The target is a YaaR family protein from a Bacillota bacterium, or possibly one domain of it.

Target sequence: MKIEPSKRRPTTKESRSPGRKAAIRPAPFAQELREASREEGEDLDELLAKVDELAERLIQAPSLELLEEYKTAVGSFLQRVLARAHRLEERGFIDVRGRRRIFMLLRCVDERLADLAESFVRRQGKGLALVAMLDEIRGLLLDLYF

The starting design is a 65-residue minibinder: SERREALSAFVNLFIRGFDADDEDELEEEVEEFISLFELIYGEDMTDEEKEAIRERFREYFEEKR

Computed backbone of the complex, before any changes:
Amino acid sequence: MKIEPSKRRPTTKESRSPGRKAAIRPAPFAQELREASREEGEDLDELLAKVDELAERLIQAPSLELLEEYKTAVGSFLQRVLARAHRLEERGFIDVRGRRRIFMLLRCVDERLADLAESFVRRQGKGLALVAMLDEIRGLLLDLYF
Amino acid sequence: SERREALSAFVNLFIRGFDADDEDELEEEVEEFISLFELIYGEDMTDEEKEAIRERFREYFEEKR
Repeated sequence: MKIEPSKRRPTTKESRSPGRKAAIRPAPFAQELREASREEGEDLDELLAKVDELAERLIQAPSLELLEEYKTAVGSFLQRVLARAHRLEERGFIDVRGRRRIFMLLRCVDERLADLAESFVRRQGKGLALVAMLDEIRGLLLDLYF
Repeated sequence: SERREALSAFVNLFIRGFDADDEDELEEEVEEFISLFELIYGEDMTDEEKEAIRERFREYFEEKR
């Protein structure tokens, strides 16, 4: 099924405001949007790097205390994703399908974190199984990033 | 407060994508919403906050019918 949600944006390659052409510069709206997205991406990059650091430490020396730090770092990343999503929604860049996708991905992260925590309680969170669970969570975070 | 503002923004972001057909789906969506908020913000919702969320979703569901 194909969806064209971005066509509903007033992004406006149809600049029908001729009076604005007195501006000697290129149409800056698209440039401003790209710059804002890059700044948010840089913040998300730092938060994801923290998640990655904690994941590596978890693999090397699993502990419940480190697991809680990892979950907190994931939470911080998700808070920033939500702030970005809220701003995009206010500007009309996210439609109903995009909101549902974000919510679905968040549910998947929640479920995978619960599985991870349960594996520590059952003393099964080690080795290749631990790596696989952390990789799955990271993949979901990347899906929310992009 | 900042917590209440975060909760309100979280509701406003997702409630418009809500598409429950009946009461059972509504309850499931509300439970997932609560779980996600608690995960992301690291604190349990109070019973008062949970009830406010249930009421907000129920109002939206009835409005949308």

The site lies on the target's helices. It combines hydrophobic residues, including Leu78, Leu82, Ile102, Phe103, Leu106, Val109 and Leu113, with polar and charged ones such as Gln79, Glu89, Arg99, Arg100, Arg107 and Asp110. The binder meets it mainly through its first two helices.

All structures and binding outcomes here are computer predictions, not measurements. Each variant is made from and compared with the baseline, meaning the best design so far.

## Phe10→Trp

Is Phe10→Trp a gain or a loss for predicted binding? Seemingly a loss. Phe10, in the binder's first helix, rests against the target's Leu82, and with tryptophan the binder has no reliable placement. The larger ring may be hard to accommodate in this interface.

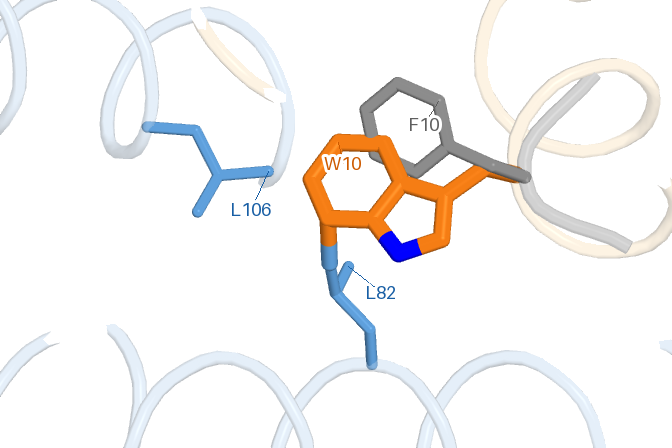
Phe10→Trp near Leu82 and Leu106, with the old side chain gray, the new one orange and target residues blue. These views use one predicted model apiece and draw its polar contacts as dashes; only those that persist from model to model count as bonds in the text.

## Glu32→Asp + Ser35→Met

What is the expected outcome of Glu32→Asp + Ser35→Met? Probably diminished binding. In the binder's second helix, Glu32 forms a salt bridge with the target's Arg107, and Ser35 hydrogen-bonds to its Asp110. The variant's position on the target is uncertain. Methionine lacks serine's hydroxyl, which could matter, but this pair does not separate the two effects.

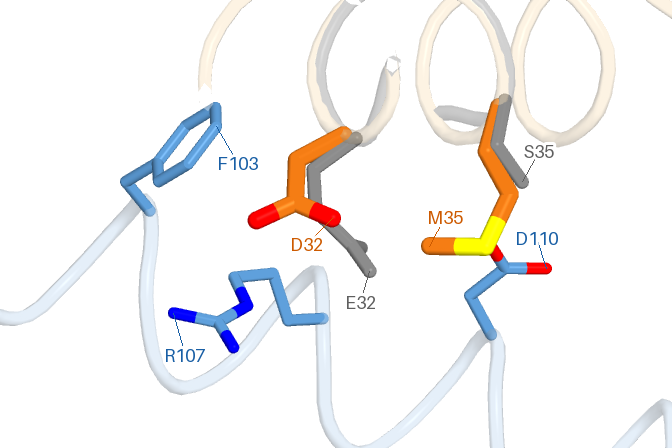
Glu32→Asp + Ser35→Met laid onto the earlier design's pose, beside target Phe103, Arg107 and Asp110.

## Asp21→Glu

Is Asp21→Glu bad news for modelled binding? No, neither good nor bad. This binder loop position makes no lasting target contact with either acid. Elsewhere, binder Phe18 meets target Phe103 and binder Glu32 is no longer close to target Asp110, without a net benefit. The baseline stays.

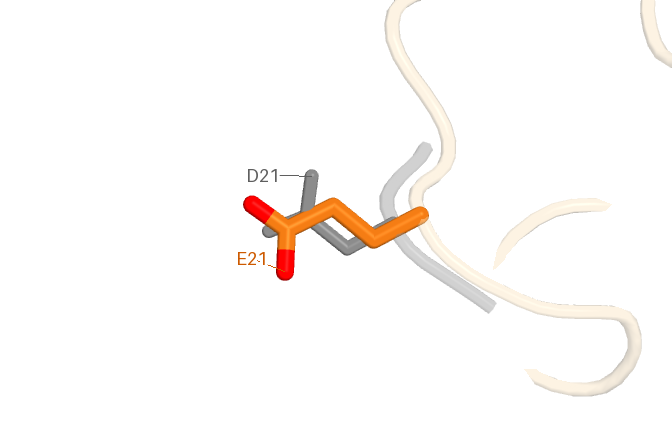
Asp21→Glu, with no target residue near enough to draw.

## Tyr41→Lys

How does Tyr41→Lys affect the bound state? It is predicted to destabilise it. Tyr41, in the binder's second helix, lies against the target's Gln79, and the lysine variant finds no convincing fit. A flexible, charged chain may be a poor substitute for a flat ring.

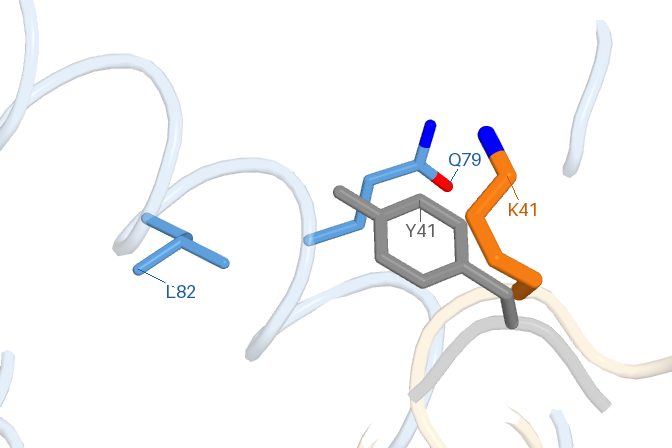
Tyr41→Lys beside target Gln79 and Leu82.

## Phe10→Tyr

If the baseline acquires Phe10→Tyr, which way does computed binding move? Downward, most likely. Only a hydroxyl is added to the ring that touches the target's Leu82, yet the complex becomes uncertain. A polar group may be costly beside this hydrophobic residue.

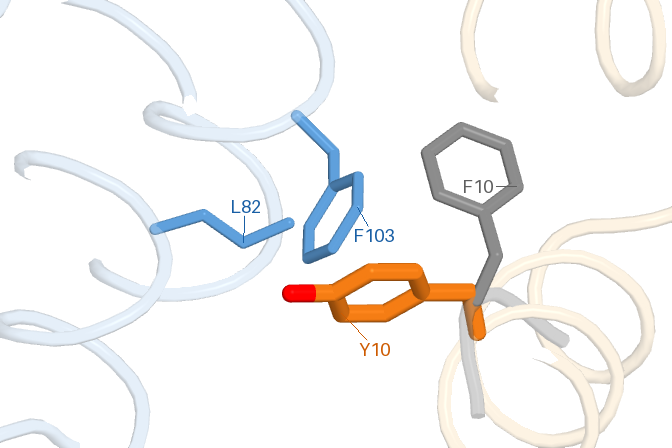
Phe10→Tyr beside target Leu82 and Phe103.

## Tyr41→Gln

Does Tyr41→Gln improve predicted binding? No, it makes it worse. Glutamine could in principle hydrogen-bond to the target's Gln79, but no dependable arrangement emerges. Together with the lysine result, this suggests that tyrosine's broad packing surface is what counts.

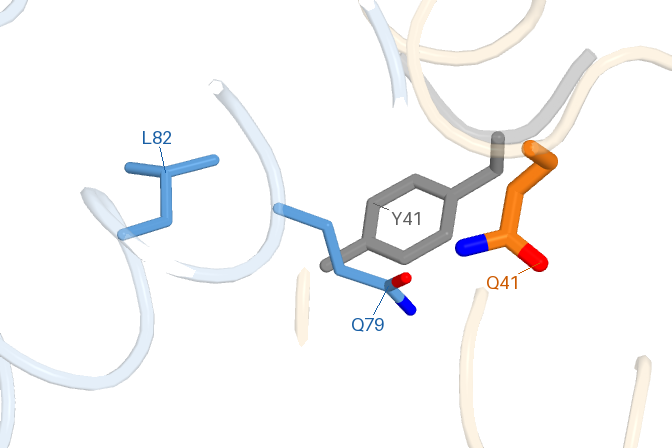
Tyr41→Gln beside target Gln79 and Leu82.

## Leu36→Ala + Ile40→Val

Would you call Leu36→Ala + Ile40→Val a gain or a loss? The prediction is a loss. In the binder's second helix, Leu36 touches target Phe103, Leu106, Arg107 and Asp110, while Ile40 touches target Leu78, Gln79 and Leu82. With both shortened, the binder cannot be placed with confidence. Lost hydrophobic packing is a plausible cause, though neither mutation can be blamed alone.

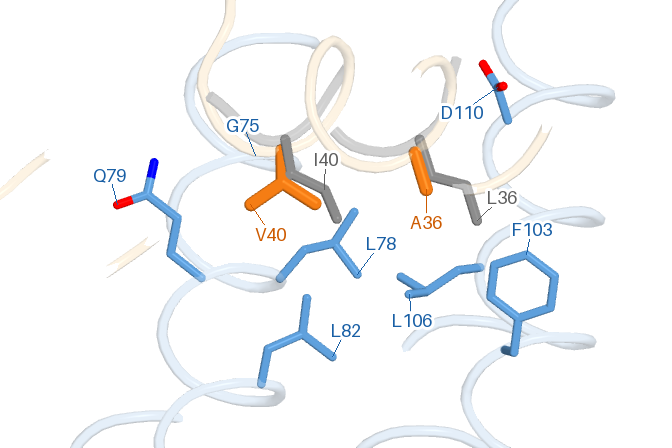
Leu36→Ala + Ile40→Val among target Gly75, Leu78, Gln79, Leu82, Phe103, Leu106 and Asp110.

## Leu36→Ile

What should we expect from Leu36→Ile? Probably improved binding, and this variant becomes the baseline. Isoleucine touches the same target residues as leucine: Phe103, Leu106, Arg107 and Asp110. It has the same size but branches nearer the backbone, so it may fit that surface better.

Elsewhere, binder Phe18 gains contact with target Phe103, binder Glu32 loses its proximity to target Asp110, and binder Arg16 nears the like-charged target Arg99. The first two shifts also accompany the neutral Asp21→Glu, so they are unlikely to explain the gain alone.

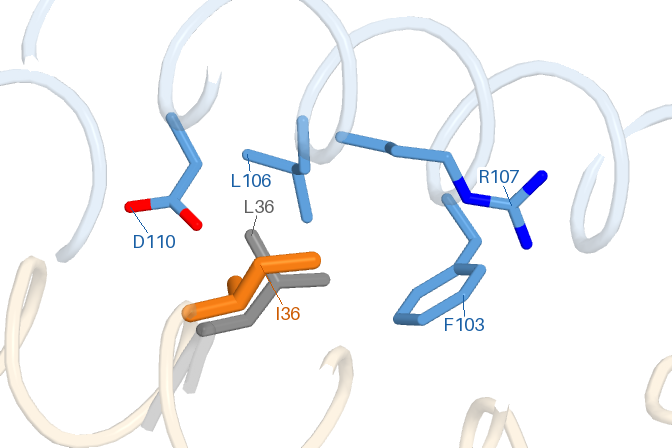
Leu36→Ile against target Phe103, Leu106, Arg107 and Asp110.

## Phe10→Trp with Ile36 in place

Is Phe10→Trp bad news for this baseline's predicted binding? Yes, it is. Tryptophan keeps the contact with the target's Leu82 and also reaches its Leu106. The contacts do not explain the loss, but they show that touching more of the target need not help.

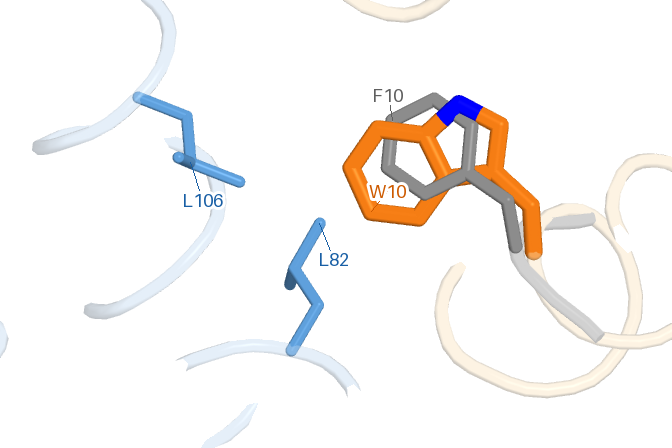
Phe10→Trp beside target Leu82 and Leu106.

## Phe18→Leu

What does Phe18→Leu do to the bound state? It is predicted to destabilise it severely. Phe18 sits in a binder loop and leans on the target's Phe103; with leucine, no trustworthy placement remains. Since leucine is also hydrophobic, the ring's size or shape probably matters, either for meeting Phe103 or for supporting the loop.

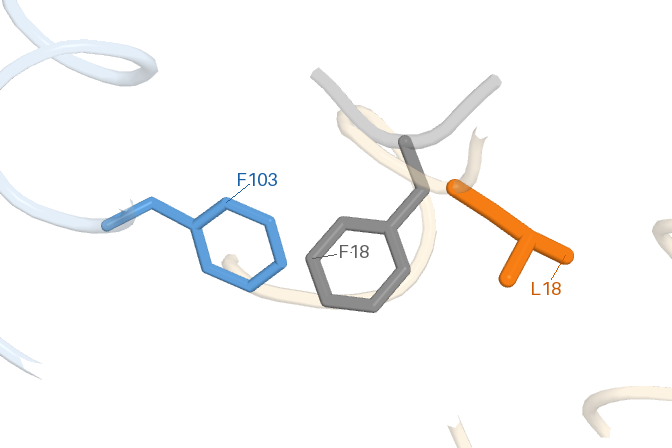
Phe18→Leu beside target Phe103.

## Glu32→Asp

If the baseline takes on Glu32→Asp alone, where does modelled binding go? Upward, most likely, and the mutation is carried forward. Aspartate keeps the packing and salt bridge with the target's Arg107 but, unlike glutamate, is not close to its Glu111. The shorter acid appears to preserve an attraction while easing a repulsion. This casts suspicion on Ser35→Met in the earlier pair, although that baseline lacks Ile36.

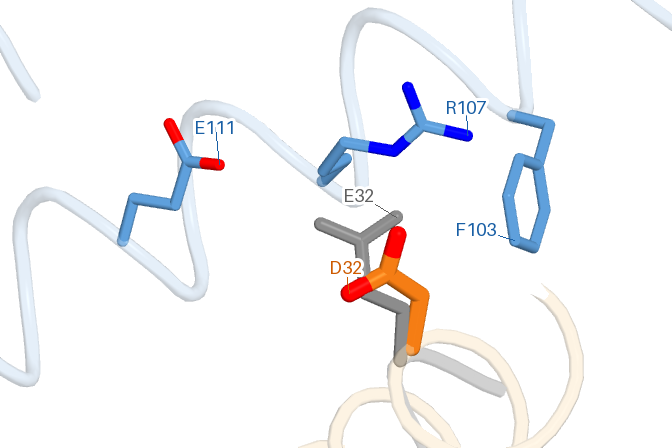
Glu32→Asp near target Phe103, Arg107 and Glu111.

## Phe10→Trp with Asp32 and Ile36 in place

Does Phe10→Trp improve computed binding in this setting? No, it weakens it. Tryptophan again touches the target's Leu82 and Leu106, while the binder's Ile40 loses its contact with Leu82. The two binder side chains may be competing for space.

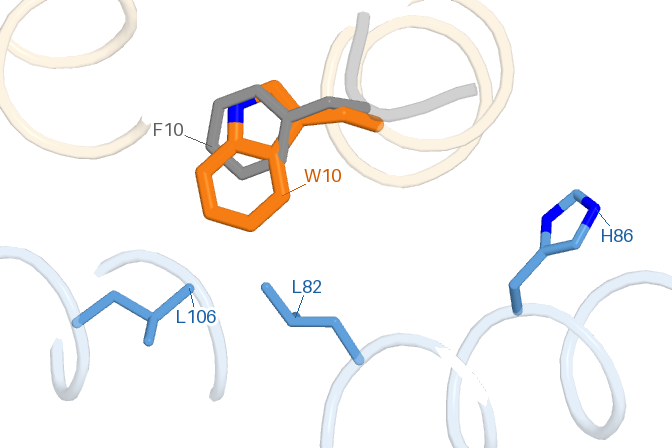
Phe10→Trp near target Leu82, His86 and Leu106.

## Leu39→Met + Lys50→Arg

Is Leu39→Met + Lys50→Arg a gain or a loss for expected binding? Seemingly a gain, and both mutations join the baseline. Leu39, in the binder's second helix, touches the target's Asp110 and Leu113. The longer, more flexible methionine keeps these and reaches the target's hydrophobic Leu78 and Val109.

Binder position 50, in the third helix, has no persistent target contact before or after. Methionine is therefore the likelier contributor, but no variant isolates it.

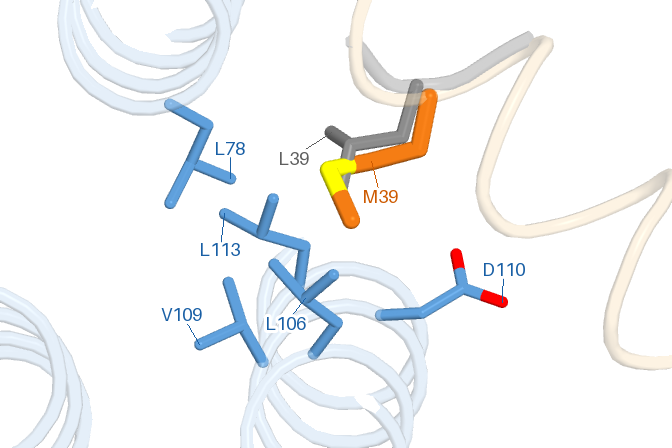
Leu39→Met among target Leu78, Leu106, Val109, Asp110 and Leu113.

## Phe14→Ala

What is the expected result of Phe14→Ala? Probably weaker binding. From the binder's first helix, Phe14 now spans the target's Leu82, Arg99, Ile102, Phe103 and Leu106, whereas alanine reaches only Phe103. Binder Leu13 also loses target Ala85 and Glu89, and binder Phe33 loses target Phe103. New packing by binder Phe10 on Leu106 and binder Arg16 on Arg99 apparently cannot replace the ring.

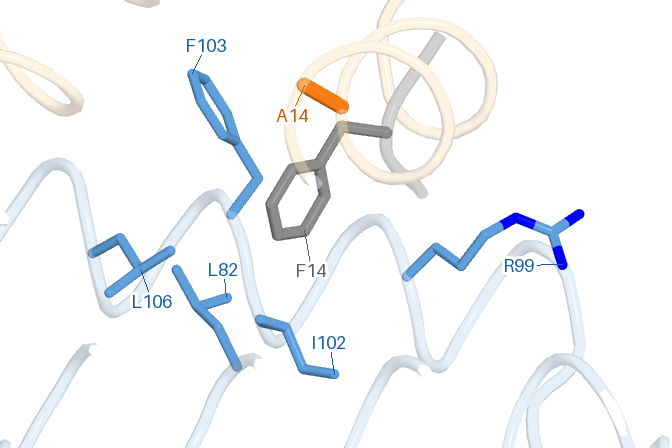
Phe14→Ala among target Leu82, Arg99, Ile102, Phe103 and Leu106.

## Ile53→Val

Is Ile53→Val bad news for predicted binding? No, nor is it good news. Neither side chain engages the target steadily from the binder's third helix, which probably explains the indifference. The baseline keeps isoleucine.

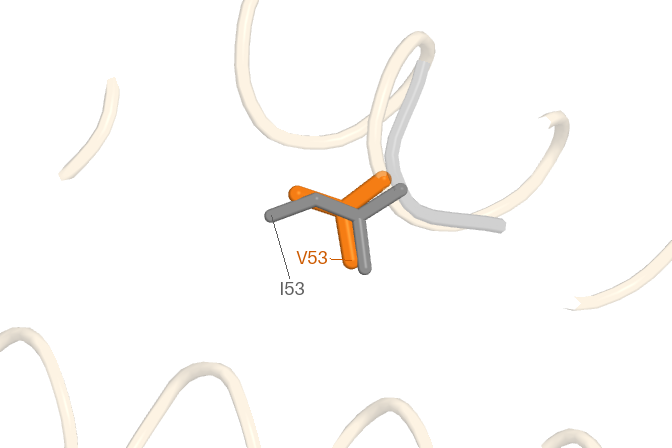
Ile53→Val, with no target residue close enough to show.

## Glu31→Ala

How would you describe the effect of Glu31→Ala on the bound state? As modelled, it is essentially unaltered. Although position 31 belongs to the binder's second helix, neither residue there makes a lasting target contact. The charge seems dispensable, but the mutation is not kept.

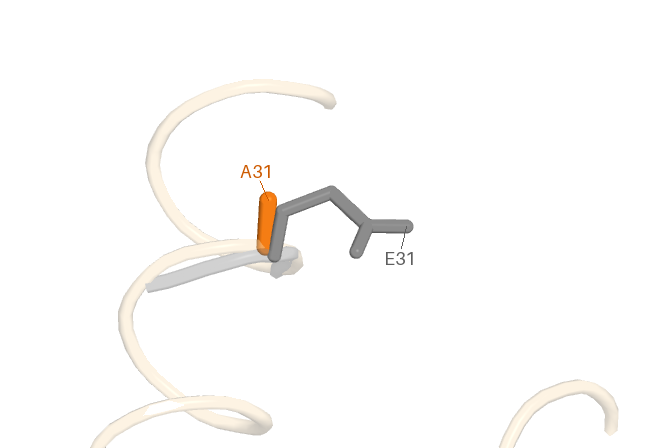
Glu31→Ala, with no target residue within drawing range.

## Phe10→Trp + Ile40→Val

If the baseline acquires Phe10→Trp + Ile40→Val, which way does predicted binding move? Probably nowhere, and the baseline stands. Tryptophan touches the target's Leu82, as phenylalanine does. Valine retains target Leu78 and Gln79, including the backbone hydrogen bond to Gln79, but gives up Leu82 and Leu106. Binder Phe18 regains a contact with target Phe103 that the baseline now lacks.

The smaller valine may leave room for tryptophan. The baseline has also changed since tryptophan was tried alone, however, so this compensation is only an inference.

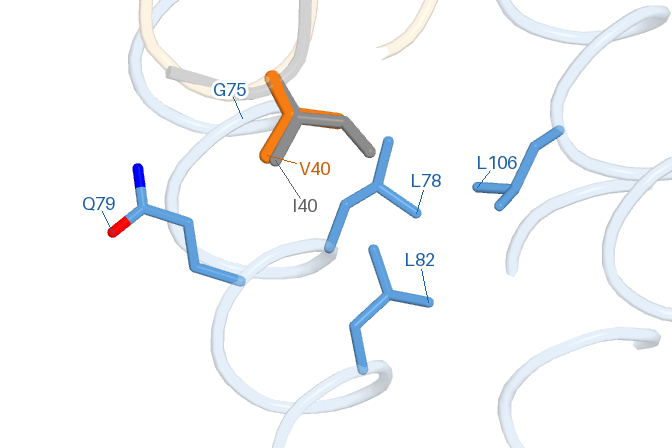
Ile40→Val near target Gly75, Leu78, Gln79, Leu82 and Leu106.

## Phe14→Leu

Does Phe14→Leu improve modelled binding? No, it makes it worse. Leucine holds the target's Ile102 and Phe103 but misses its Leu82, Arg99 and Leu106. Binder Leu13, Phe33 and Ile40 also lose contacts, while binder Phe10 and Phe18 gain some. As with alanine, a smaller side chain seems unable to cover this patch.

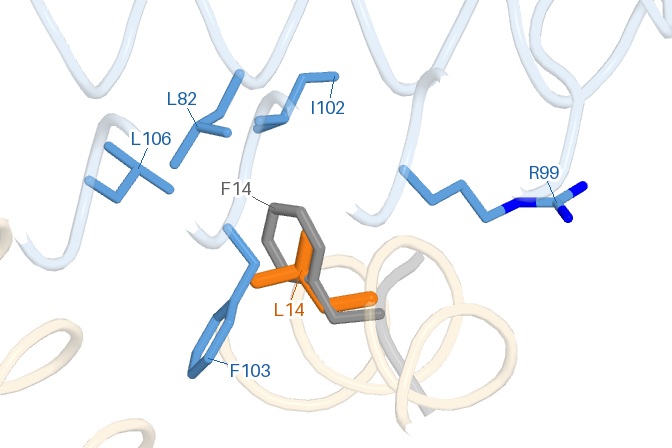
Phe14→Leu among target Leu82, Arg99, Ile102, Phe103 and Leu106.

## What this target wants

The best design carries Glu32→Asp + Leu36→Ile + Leu39→Met + Lys50→Arg. It is predicted to bind far better than the start, with a confidently modelled interface.

Final sequence: SERREALSAFVNLFIRGFDADDEDELEEEVEDFISIFEMIYGEDMTDEEREAIRERFREYFEEKR

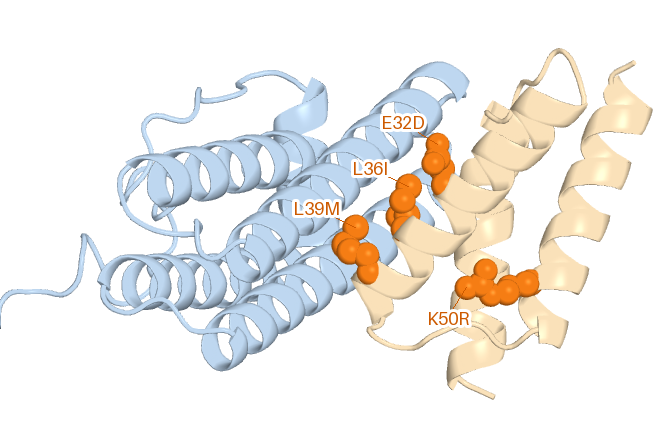
The final complex, with the target pale blue, the binder pale orange and side chains that differ from the start as orange spheres.

The predictions favor a binder with a carefully shaped hydrophobic face. Phe14 spans the patch around the target's Phe103, Ile36 meets Phe103 and Leu106, Ile40 covers Leu78 and Leu82, and Met39 probably helps by reaching Leu78 and Val109. They also favor keeping the binder's Phe10, Tyr41 and Phe18, even though the last touches the target in only some designs.

Among the polar contacts, they favor a short acid at binder position 32, paired with target Arg107 and clear of Glu111. The best design also retains the Arg16 salt bridge to target Glu89 and the Ser35 hydrogen bond to target Asp110.

The changes to avoid are smaller side chains at binder positions 14 and 18, trimming 36 and 40 together, flexible polar replacements at 41, and tyrosine or tryptophan as a lone mutation at 10. The mutations tried at 21, 31 and 53, which have no steady contact with the target, make little predicted difference.